# Reshaping an antibody interface against a bacterial thioesterase

The target was a thioesterase from Alphaproteobacteria.

Target sequence: MYPVVRMLKEMVKNRNADPLPLTGTHVSQHICWPWDIDIWMELNNGRTLTLLDLGRIPLAMRIGLIKVMRRERWSMTMAGVTVRYRRRIRTFERFEIHSRAICWDDKFIYLEQSSWKRDGECANHALYRAALTDRNGIVPPARIAEAMGVEATSPEIPEFAKAWIAAEALRPWPPMQD

The binder was an antibody Fv, numbered here sequentially along each chain.

Starting design: VH: QVQLVQSGAEVKKPGASVKVSCKASGYTFEDDANHWVRQAPGQGLEYMGWISTQDGITNYAQKFQGRVTMTRDTSISTVYMEVRRLRSDDTAVYYCATTEDGALVWGQGTLVTVSS VL: DIVMTQSPSSLSASVGDRVTITCRASQNIHDDLHWYQHEPGKAPKLLIYAADNLAGGVTSRFSGSGSGTDFTLTISTLQPEDFATYYCLQMFGWIATFGGGTKVDIK

Predicted starting complex, target first:
Amino acid sequence: MYPVVRMLKEMVKNRNADPLPLTGTHVSQHICWPWDIDIWMELNNGRTLTLLDLGRIPLAMRIGLIKVMRRERWSMTMAGVTVRYRRRIRTFERFEIHSRAICWDDKFIYLEQSSWKRDGECANHALYRAALTDRNGIVPPARIAEAMGVEATSPEIPEFAKAWIAAEALRPWPPMQD
Amino acid sequence: QVQLVQSGAEVKKPGASVKVSCKASGYTFEDDANHWVRQAPGQGLEYMGWISTQDGITNYAQKFQGRVTMTRDTSISTVYMEVRRLRSDDTAVYYCATTEDGALVWGQGTLVTVSS
Amino acid sequence: DIVMTQSPSSLSASVGDRVTITCRASQNIHDDLHWYQHEPGKAPKLLIYAADNLAGGVTSRFSGSGSGTDFTLTISTLQPEDFATYYCLQMFGWIATFGGGTKVDIK
Repeated sequence: MYPVVRMLKEMVKNRNADPLPLTGTHVSQHICWPWDIDIWMELNNGRTLTLLDLGRIPLAMRIGLIKVMRRERWSMTMAGVTVRYRRRIRTFERFEIHSRAICWDDKFIYLEQSSWKRDGECANHALYRAALTDRNGIVPPARIAEAMGVEATSPEIPEFAKAWIAAEALRPWPPMQD
Repeated sequence: QVQLVQSGAEVKKPGASVKVSCKASGYTFEDDANHWVRQAPGQGLEYMGWISTQDGITNYAQKFQGRVTMTRDTSISTVYMEVRRLRSDDTAVYYCATTEDGALVWGQGTLVTVSS
Repeated sequence: DIVMTQSPSSLSASVGDRVTITCRASQNIHDDLHWYQHEPGKAPKLLIYAADNLAGGVTSRFSGSGSGTDFTLTISTLQPEDFATYYCLQMFGWIATFGGGTKVDIK
């Protein structure tokens, strides 16, 4: 079940939050509730992706992207994600989600999120591929940068993101045609 | 640092109610589960239940259903725990707690004495 | 509710002794088991969280082990300040529960 109440609370908390630079990090505070846990005493894989939204939407608000998307009538589509799960988050543990955009190519914006337990341990890390779209298809990130009033040149793409982009280029579409 | 400061000791008669406060500091109050535990004289620790400060949802241990009410006031970062229809066997030290690393971290305790 | 069966209920020991206290859960709680030291007139003190993690500021003569349903707290070399009552607590379920406690008395 999508956490609509938790999402609305995050949006309200951050309505007047200080703006972030385009690649700035949004940090949000959360607790693992009994209903977030599966039978393995940890956030399940699907629930983890759902809770990461609680950090990603406020990030988009604070970097000024939501305002531009509304003005330009652009939608955001999450086109892919890769997640590393390393530590359990237990019932009633507090954790924080760190969220930031890192780079873009000619079609996609790349962003990353990580969850951190109070003892300093990182529980998971997600790398996302997102596209903004309008009625004509994908909006190139250069146009997004122009609309936001920032430099169109992407920050240097980290080696781990380059590797993921390369791996995705090899993954066939449609799949499983062998 | 996480701190929980509870209201002072109370003396009550059987049939009355008691409301113990628990004021929190050193963390984000709105994203918390506040837990309540008691210990009667000569007895072990007894878990009573918890309240989400996020949305006010409560979960009570079966023994306390119907007699215990927990509420929160986010404007002053405070949780209240009320026990109604007090009996002499409700004499106990009552603790509020929050969590750190999934484990309870406690307030100083509040002695409630129920005597005729 | 998940029932925690703690044993022994009391024990007598001398300074320097090795002390072992056990808890058994009525169902699998993985590692969501915590150990507390309690002295009358004070709030309970966390010793071990998540079965085997030493809490900050706690002496290393305390250790925890176990997972699933069977858990152990060990005091390797009992000291005068360790005479107290010890409790296990499970926090896996919607409602947490304590073990019955173990009073450690000086012999």

The site on the target combined a hydrophobic patch (Trp33, Pro34, Trp35 and Phe92) with many charged residues, including helical Lys9 and Lys13, strand residues Glu93 and Arg94, and loop residues Arg88 and Arg90. All structures and binding outcomes described here were computed predictions, not experimental measurements. Each variant was made from the running best and compared with it.

## 1. Heavy Ala33 to Trp

With heavy Ala33 changed to Trp, predicted affinity fell sharply. The alanine, in CDR-H1, had rested against target Trp33 and Phe92. The variant could not be placed reliably on the target, suggesting that there was no room for an indole ring.

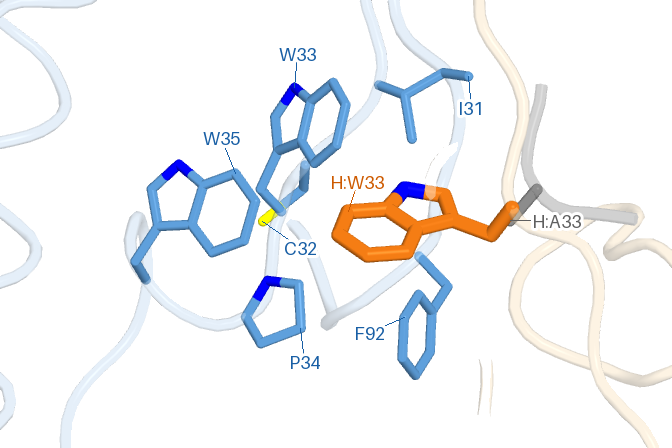
Heavy Ala33 to Trp is shown with the old side chain gray, the new one orange, and target residues including Trp33 and Phe92 blue. Each close-up shows one of several predicted models, with close polar atoms joined by dashes; the discussion ignores those that don't recur across predictions.

## 2. Light Asp32 to Pro

Changing light Asp32 to Pro in CDR-L1 gave a poorer predicted binder. Aspartate had grazed target Arg90 and Thr91, while proline grazed only Arg90. Losing a negative charge near arginine, or constraining the loop, may have been responsible.

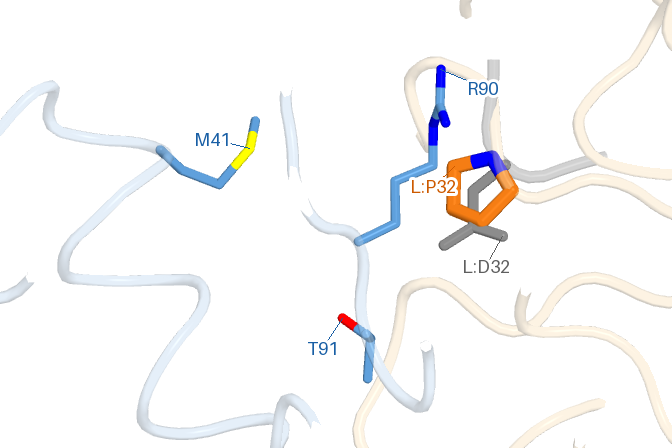
Light Asp32 to Pro is shown with target Met41, Arg90 and Thr91.

## 3. Heavy Ala33 to Ser

Computed binding went up when heavy Ala33 was changed to Ser, and this became the running best. Serine kept the packing against target Trp33 and Phe92, while heavy Gln54 gained contact with target Arg6, and heavy Ile57 with target Trp35. The small side chain may have let neighbouring CDR-H2 settle closer.

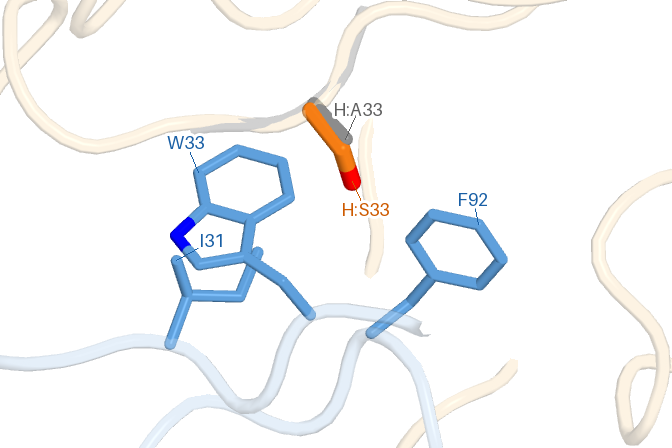
Heavy Ala33 to Ser is shown with target Ile31, Trp33 and Phe92.

## 4. Light Ala50 to Lys

Predicted affinity fell on changing light Ala50 to Lys in CDR-L2. Alanine had lain against target Arg90. Lysine instead formed a salt bridge with target Glu93 but approached the like charge of target Lys117. Repulsion and lost packing probably outweighed the new pairing.

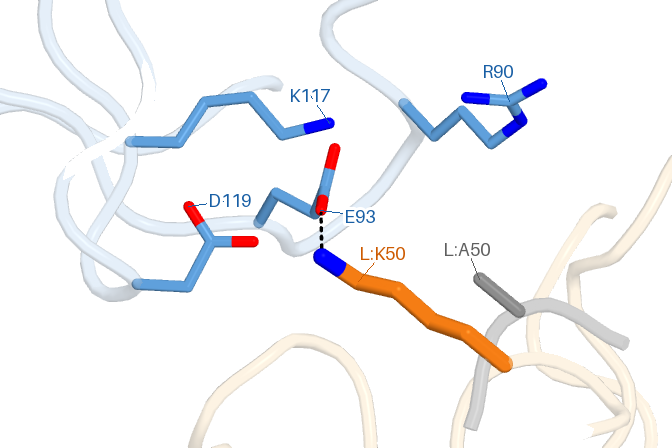
Light Ala50 to Lys is shown with target Arg90, Glu93 and Lys117.

## 5. Heavy Asp101 to Arg

The edit of heavy Asp101 to Arg in CDR-H3 left computed binding about level. Aspartate had made a backbone hydrogen bond to target Arg90 while sitting near the target's acidic Glu93 and Asp119. Arginine removed that repulsion but lost the bond and only brushed the surface, so the effects may have cancelled.

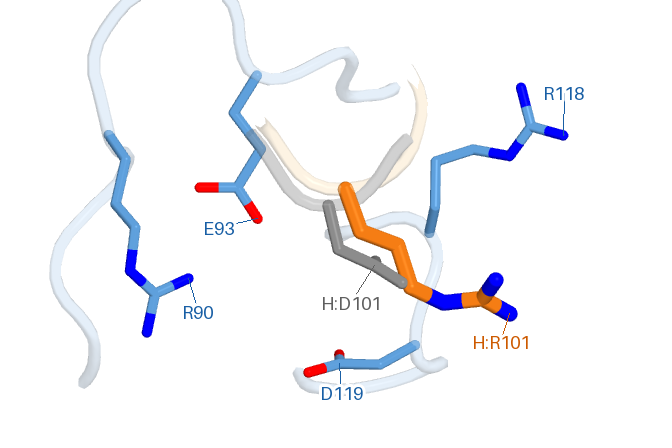
Heavy Asp101 to Arg is shown with target Glu93, Arg118 and Asp119.

## 6. Heavy Asp101 to Trp

Changing heavy Asp101 to Trp produced a better predicted binder, which was carried forward. Tryptophan removed the like charge, kept the backbone bond to target Arg90 and packed against target Arg118 and Asp119. Since arginine had also removed the acid, the ring's broad contact plausibly made the difference.

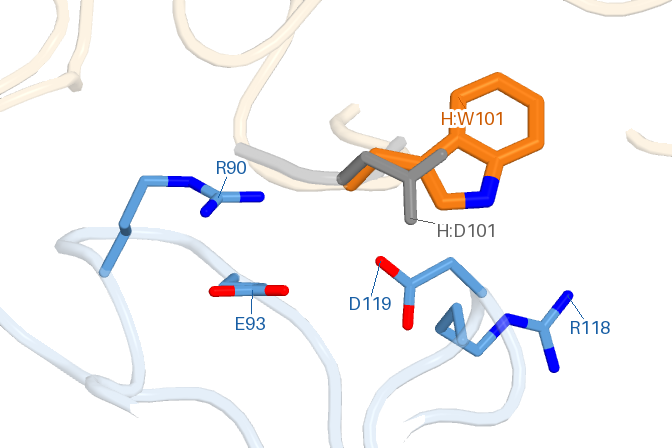
Heavy Asp101 to Trp is shown with target Arg90, Arg118 and Asp119.

## 7. Light Asp31 to Ser

Predicted affinity held steady when light Asp31, in CDR-L1, was changed to Ser. Salt bridges to target Arg88 and Arg90 gave way to glancing contacts, and light Asp32 also lost its bridge to Arg90. These pairings apparently contributed little net benefit.

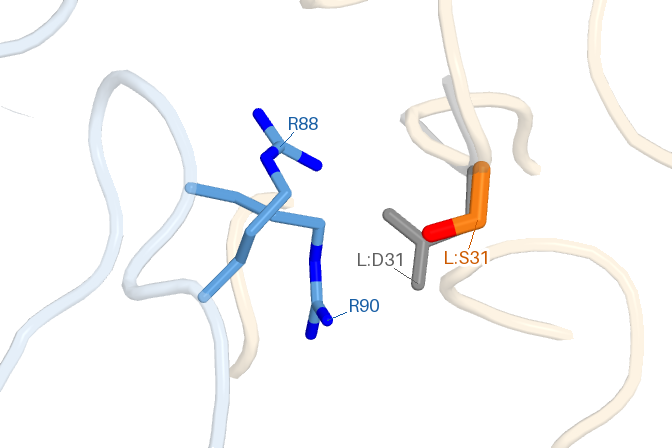
Light Asp31 to Ser is shown with target Arg88 and Arg90.

## 8. Heavy Tyr27 to Lys and light Phe92 to Gly

Together, heavy Tyr27 to Lys and light Phe92 to Gly made little difference to computed binding. In CDR-H1, packing against target Arg94 was replaced by a nearby like charge. In CDR-L3, glycine gave up contact with target Met41 but retained the backbone hydrogen bond to target Thr91. New contacts elsewhere, with target Trp33 and Glu42, may have compensated.

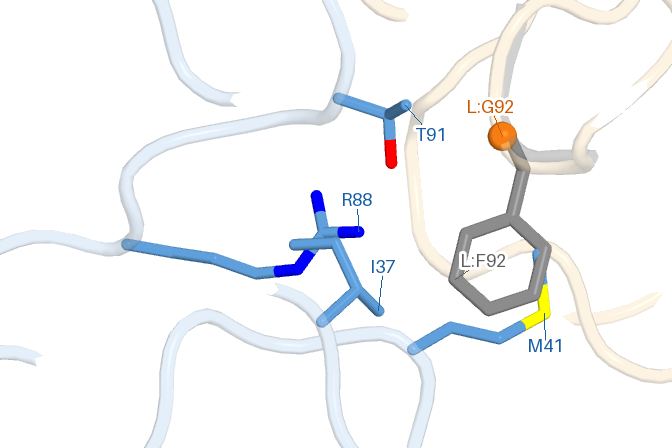
Light Phe92 to Gly is shown with target Met41, Arg88 and Thr91.

## 9. Heavy Thr28 to Ala

Changing heavy Thr28 to Ala gave a comparable predicted binder. Threonine had made no lasting target contact, and alanine only skimmed target Arg94, consistent with a peripheral position in CDR-H1.

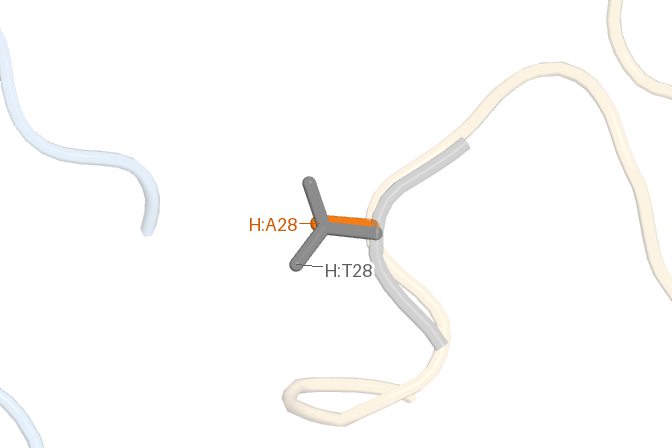
Heavy Thr28 to Ala is shown with no target residue near enough to draw.

## 10. Heavy Trp101 to Asp and light Asp32 to Asn

When heavy Trp101 to Asp was combined with light Asp32 to Asn, computed binding went down. The first edit undid variant 6, giving up the ring's packing and returning an acid beside target Glu93 and Asp119, so it probably contributed. The second kept contact with target Arg90 but lost salt bridges to it and Arg88; its share could not be separated.

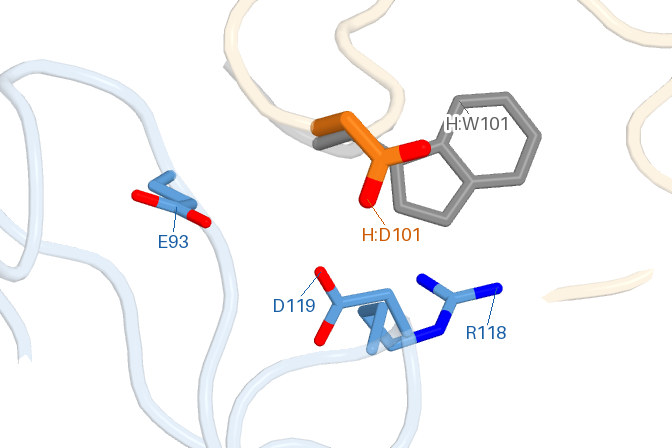
Heavy Trp101 to Asp is shown with target Glu93, Arg118 and Asp119.

## 11. Light Asp31 to Glu

Lengthening light Asp31 to Glu left predicted affinity essentially unchanged. Glutamate kept the salt bridge to target Arg88 and exchanged the one to Arg90 for packing. The exact reach of this acid seemed unimportant.

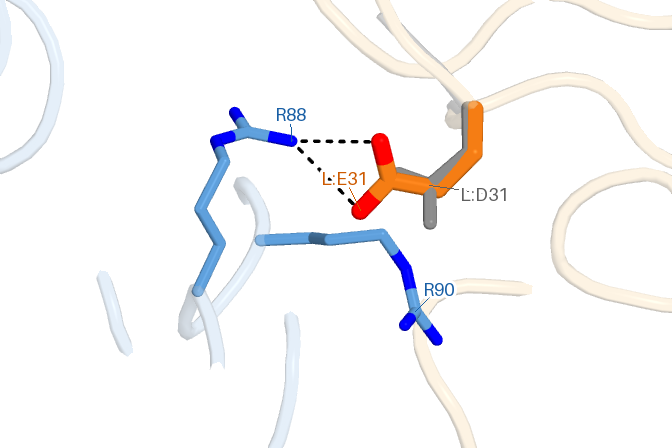
Light Asp31 to Glu is shown with target Arg88 and Arg90.

## 12. Heavy Asp55 to Leu

Computed binding stayed much the same after heavy Asp55, in CDR-H2, was changed to Leu. Aspartate had scarcely reached target Trp35, whereas leucine lay against both it and Val5. Heavy Gln54 meanwhile traded packing on target Trp33 for a hydrogen bond. The contacts did not explain why the added hydrophobic surface brought no gain.

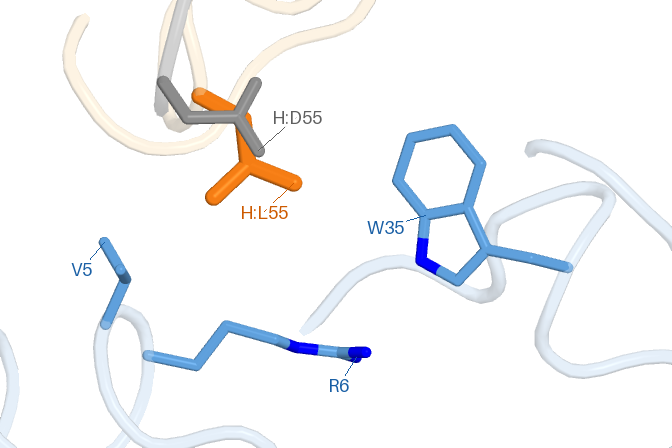
Heavy Asp55 to Leu is shown with target Val5, Arg6 and Trp35.

## 13. Heavy Thr98 to Ser

Trimming heavy Thr98 to Ser in CDR-H3 had no clear effect on predicted affinity. Both residues carried a hydroxyl and hydrogen-bonded to target Arg94. The methyl group appeared dispensable, although heavy Tyr27 lost its contact with that arginine.

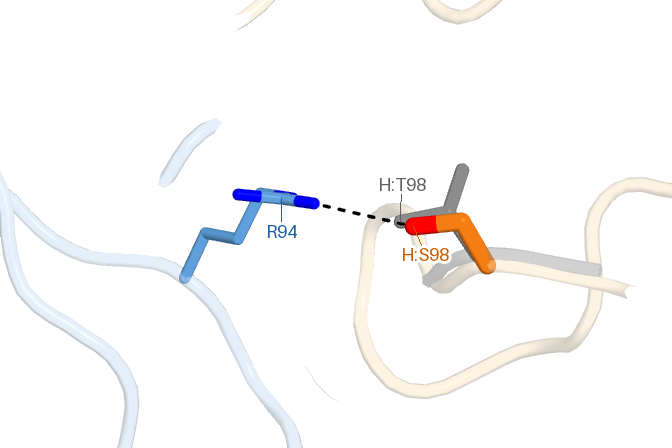
Heavy Thr98 to Ser is shown with target Arg94.

## 14. Light Asp31 to Leu

With light Asp31 changed to Leu, computed binding remained level. Leucine lost the bridges to target Arg88 and Arg90 and found no stable contact of its own. Alongside the serine and glutamate results, this suggested a tolerant position, perhaps because water competed with its salt bridges.

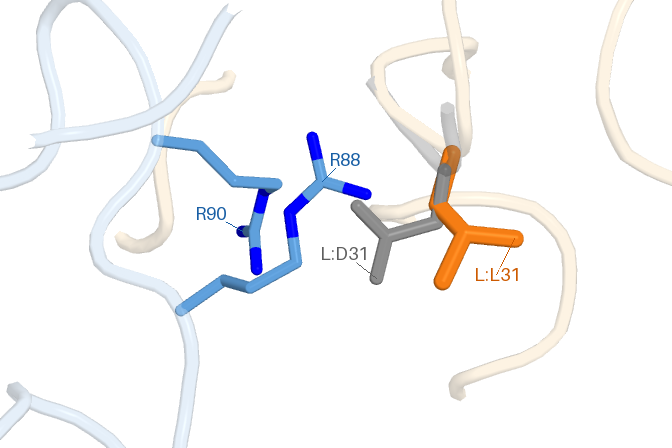
Light Asp31 to Leu is shown with target Arg88 and Arg90.

## 15. Heavy Gln54 to Leu and light Phe92 to Gly

Pairing heavy Gln54 to Leu with light Phe92 to Gly made predicted affinity rise, and this design replaced variant 6 as the running best. In CDR-H2, glutamine had rested on target Trp33; leucine lay against target Val5, Arg6 and Lys9, whose aliphatic portions could suit a nonpolar partner. Glycine again kept the backbone bond to target Thr91, while light Ile2 took over contact with target Met41. Neither edit was tested alone, so the gain belonged to the pair.

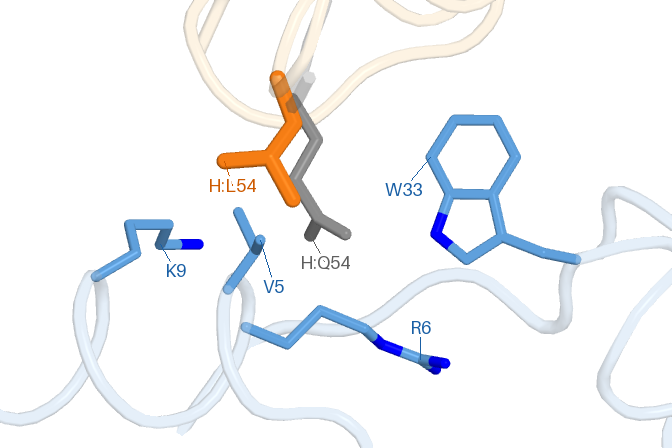
Heavy Gln54 to Leu is shown with target Val5, Arg6, Lys9 and Trp33.

## 16. Heavy Asp31 to Glu

Extending heavy Asp31 to Glu in CDR-H1 yielded a better predicted binder, and the edit was kept. Both acids paired with target Lys9 and lay near target Glu10, but glutamate also packed against target Arg6 and Trp33 and hydrogen-bonded to the latter. Heavy Glu30 gained a salt bridge to target Lys13. The extra methylene probably supplied useful reach.

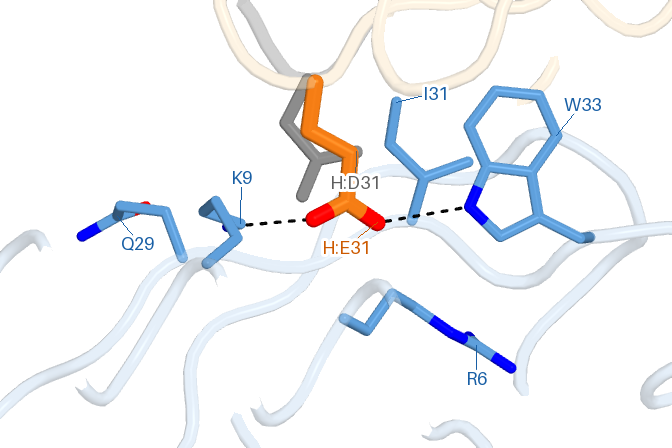
Heavy Asp31 to Glu is shown with target Arg6, Lys9 and Trp33.

## 17. Heavy Asp32 to Gly and heavy Thr99 to Phe

After heavy Asp32 to Gly and heavy Thr99 to Phe were introduced together, predicted affinity fell steeply. Glycine in CDR-H1 lost the salt bridge to target Arg94. Phenylalanine in CDR-H3 packed against target Phe92 and Glu93 but forfeited hydrogen bonds to Arg94 and the Phe92 backbone. Disruption of this polar network was a likely cause, though neither edit could be blamed individually.

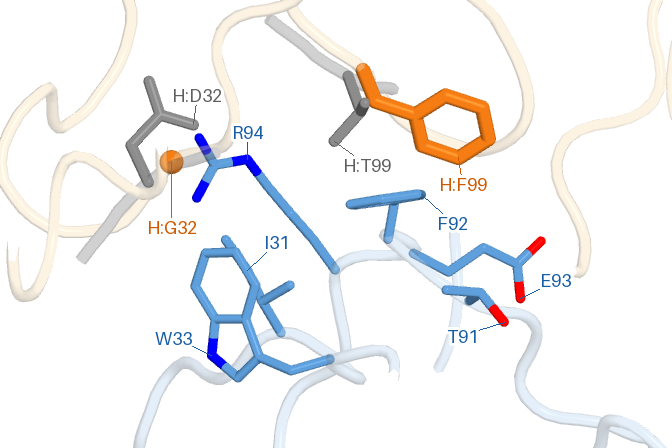
Heavy Asp32 to Gly and Thr99 to Phe are shown with target Trp33, Phe92, Glu93 and Arg94.

## The resulting design

Variant 16 was the overall best, a far better predicted binder than the start, with a confidently modelled interface. It carried heavy Asp31 to Glu, Ala33 to Ser, Gln54 to Leu and Asp101 to Trp, plus light Phe92 to Gly.

Final design: VH: QVQLVQSGAEVKKPGASVKVSCKASGYTFEEDSNHWVRQAPGQGLEYMGWISTLDGITNYAQKFQGRVTMTRDTSISTVYMEVRRLRSDDTAVYYCATTEWGALVWGQGTLVTVSS VL: DIVMTQSPSSLSASVGDRVTITCRASQNIHDDLHWYQHEPGKAPKLLIYAADNLAGGVTSRFSGSGSGTDFTLTISTLQPEDFATYYCLQMGGWIATFGGGTKVDIK

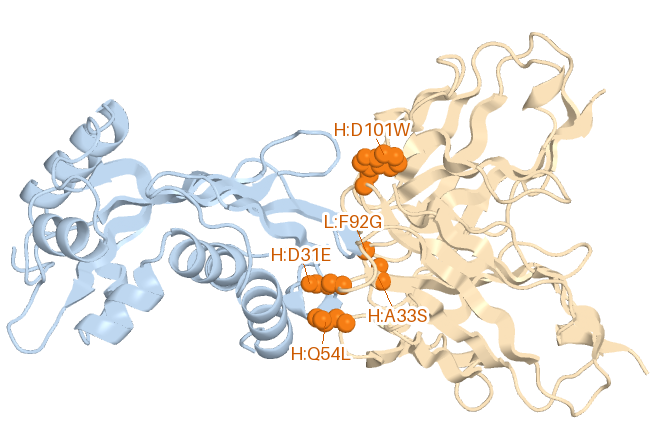
The whole final complex is shown with the target pale blue, the binder pale orange and the altered side chains as orange spheres.

## What the target wanted from a binder

The predictions favored a small residue, serine more than alanine, at heavy position 33 against target Trp33 and Phe92. Heavy Trp50 and light Trp94 also covered the hydrophobic patch, though neither was varied. Around that core, the predictions favored a broad aromatic side chain at heavy 101, a long acid at heavy 31, and leucine at heavy 54 together with glycine at light 92. Heavy Asp32, Thr99 and a hydroxyl residue at 98 supplied polar partners for target Arg94.

Light 31 accepted acidic, polar and hydrophobic residues alike, so a visible salt bridge was no guarantee of a contribution to predicted affinity. The changes to avoid, by these predictions, were bulk at heavy 33, proline at light 32, lysine at light 50, an acid at heavy 101, and the joint loss of polar contacts at heavy 32 and 99.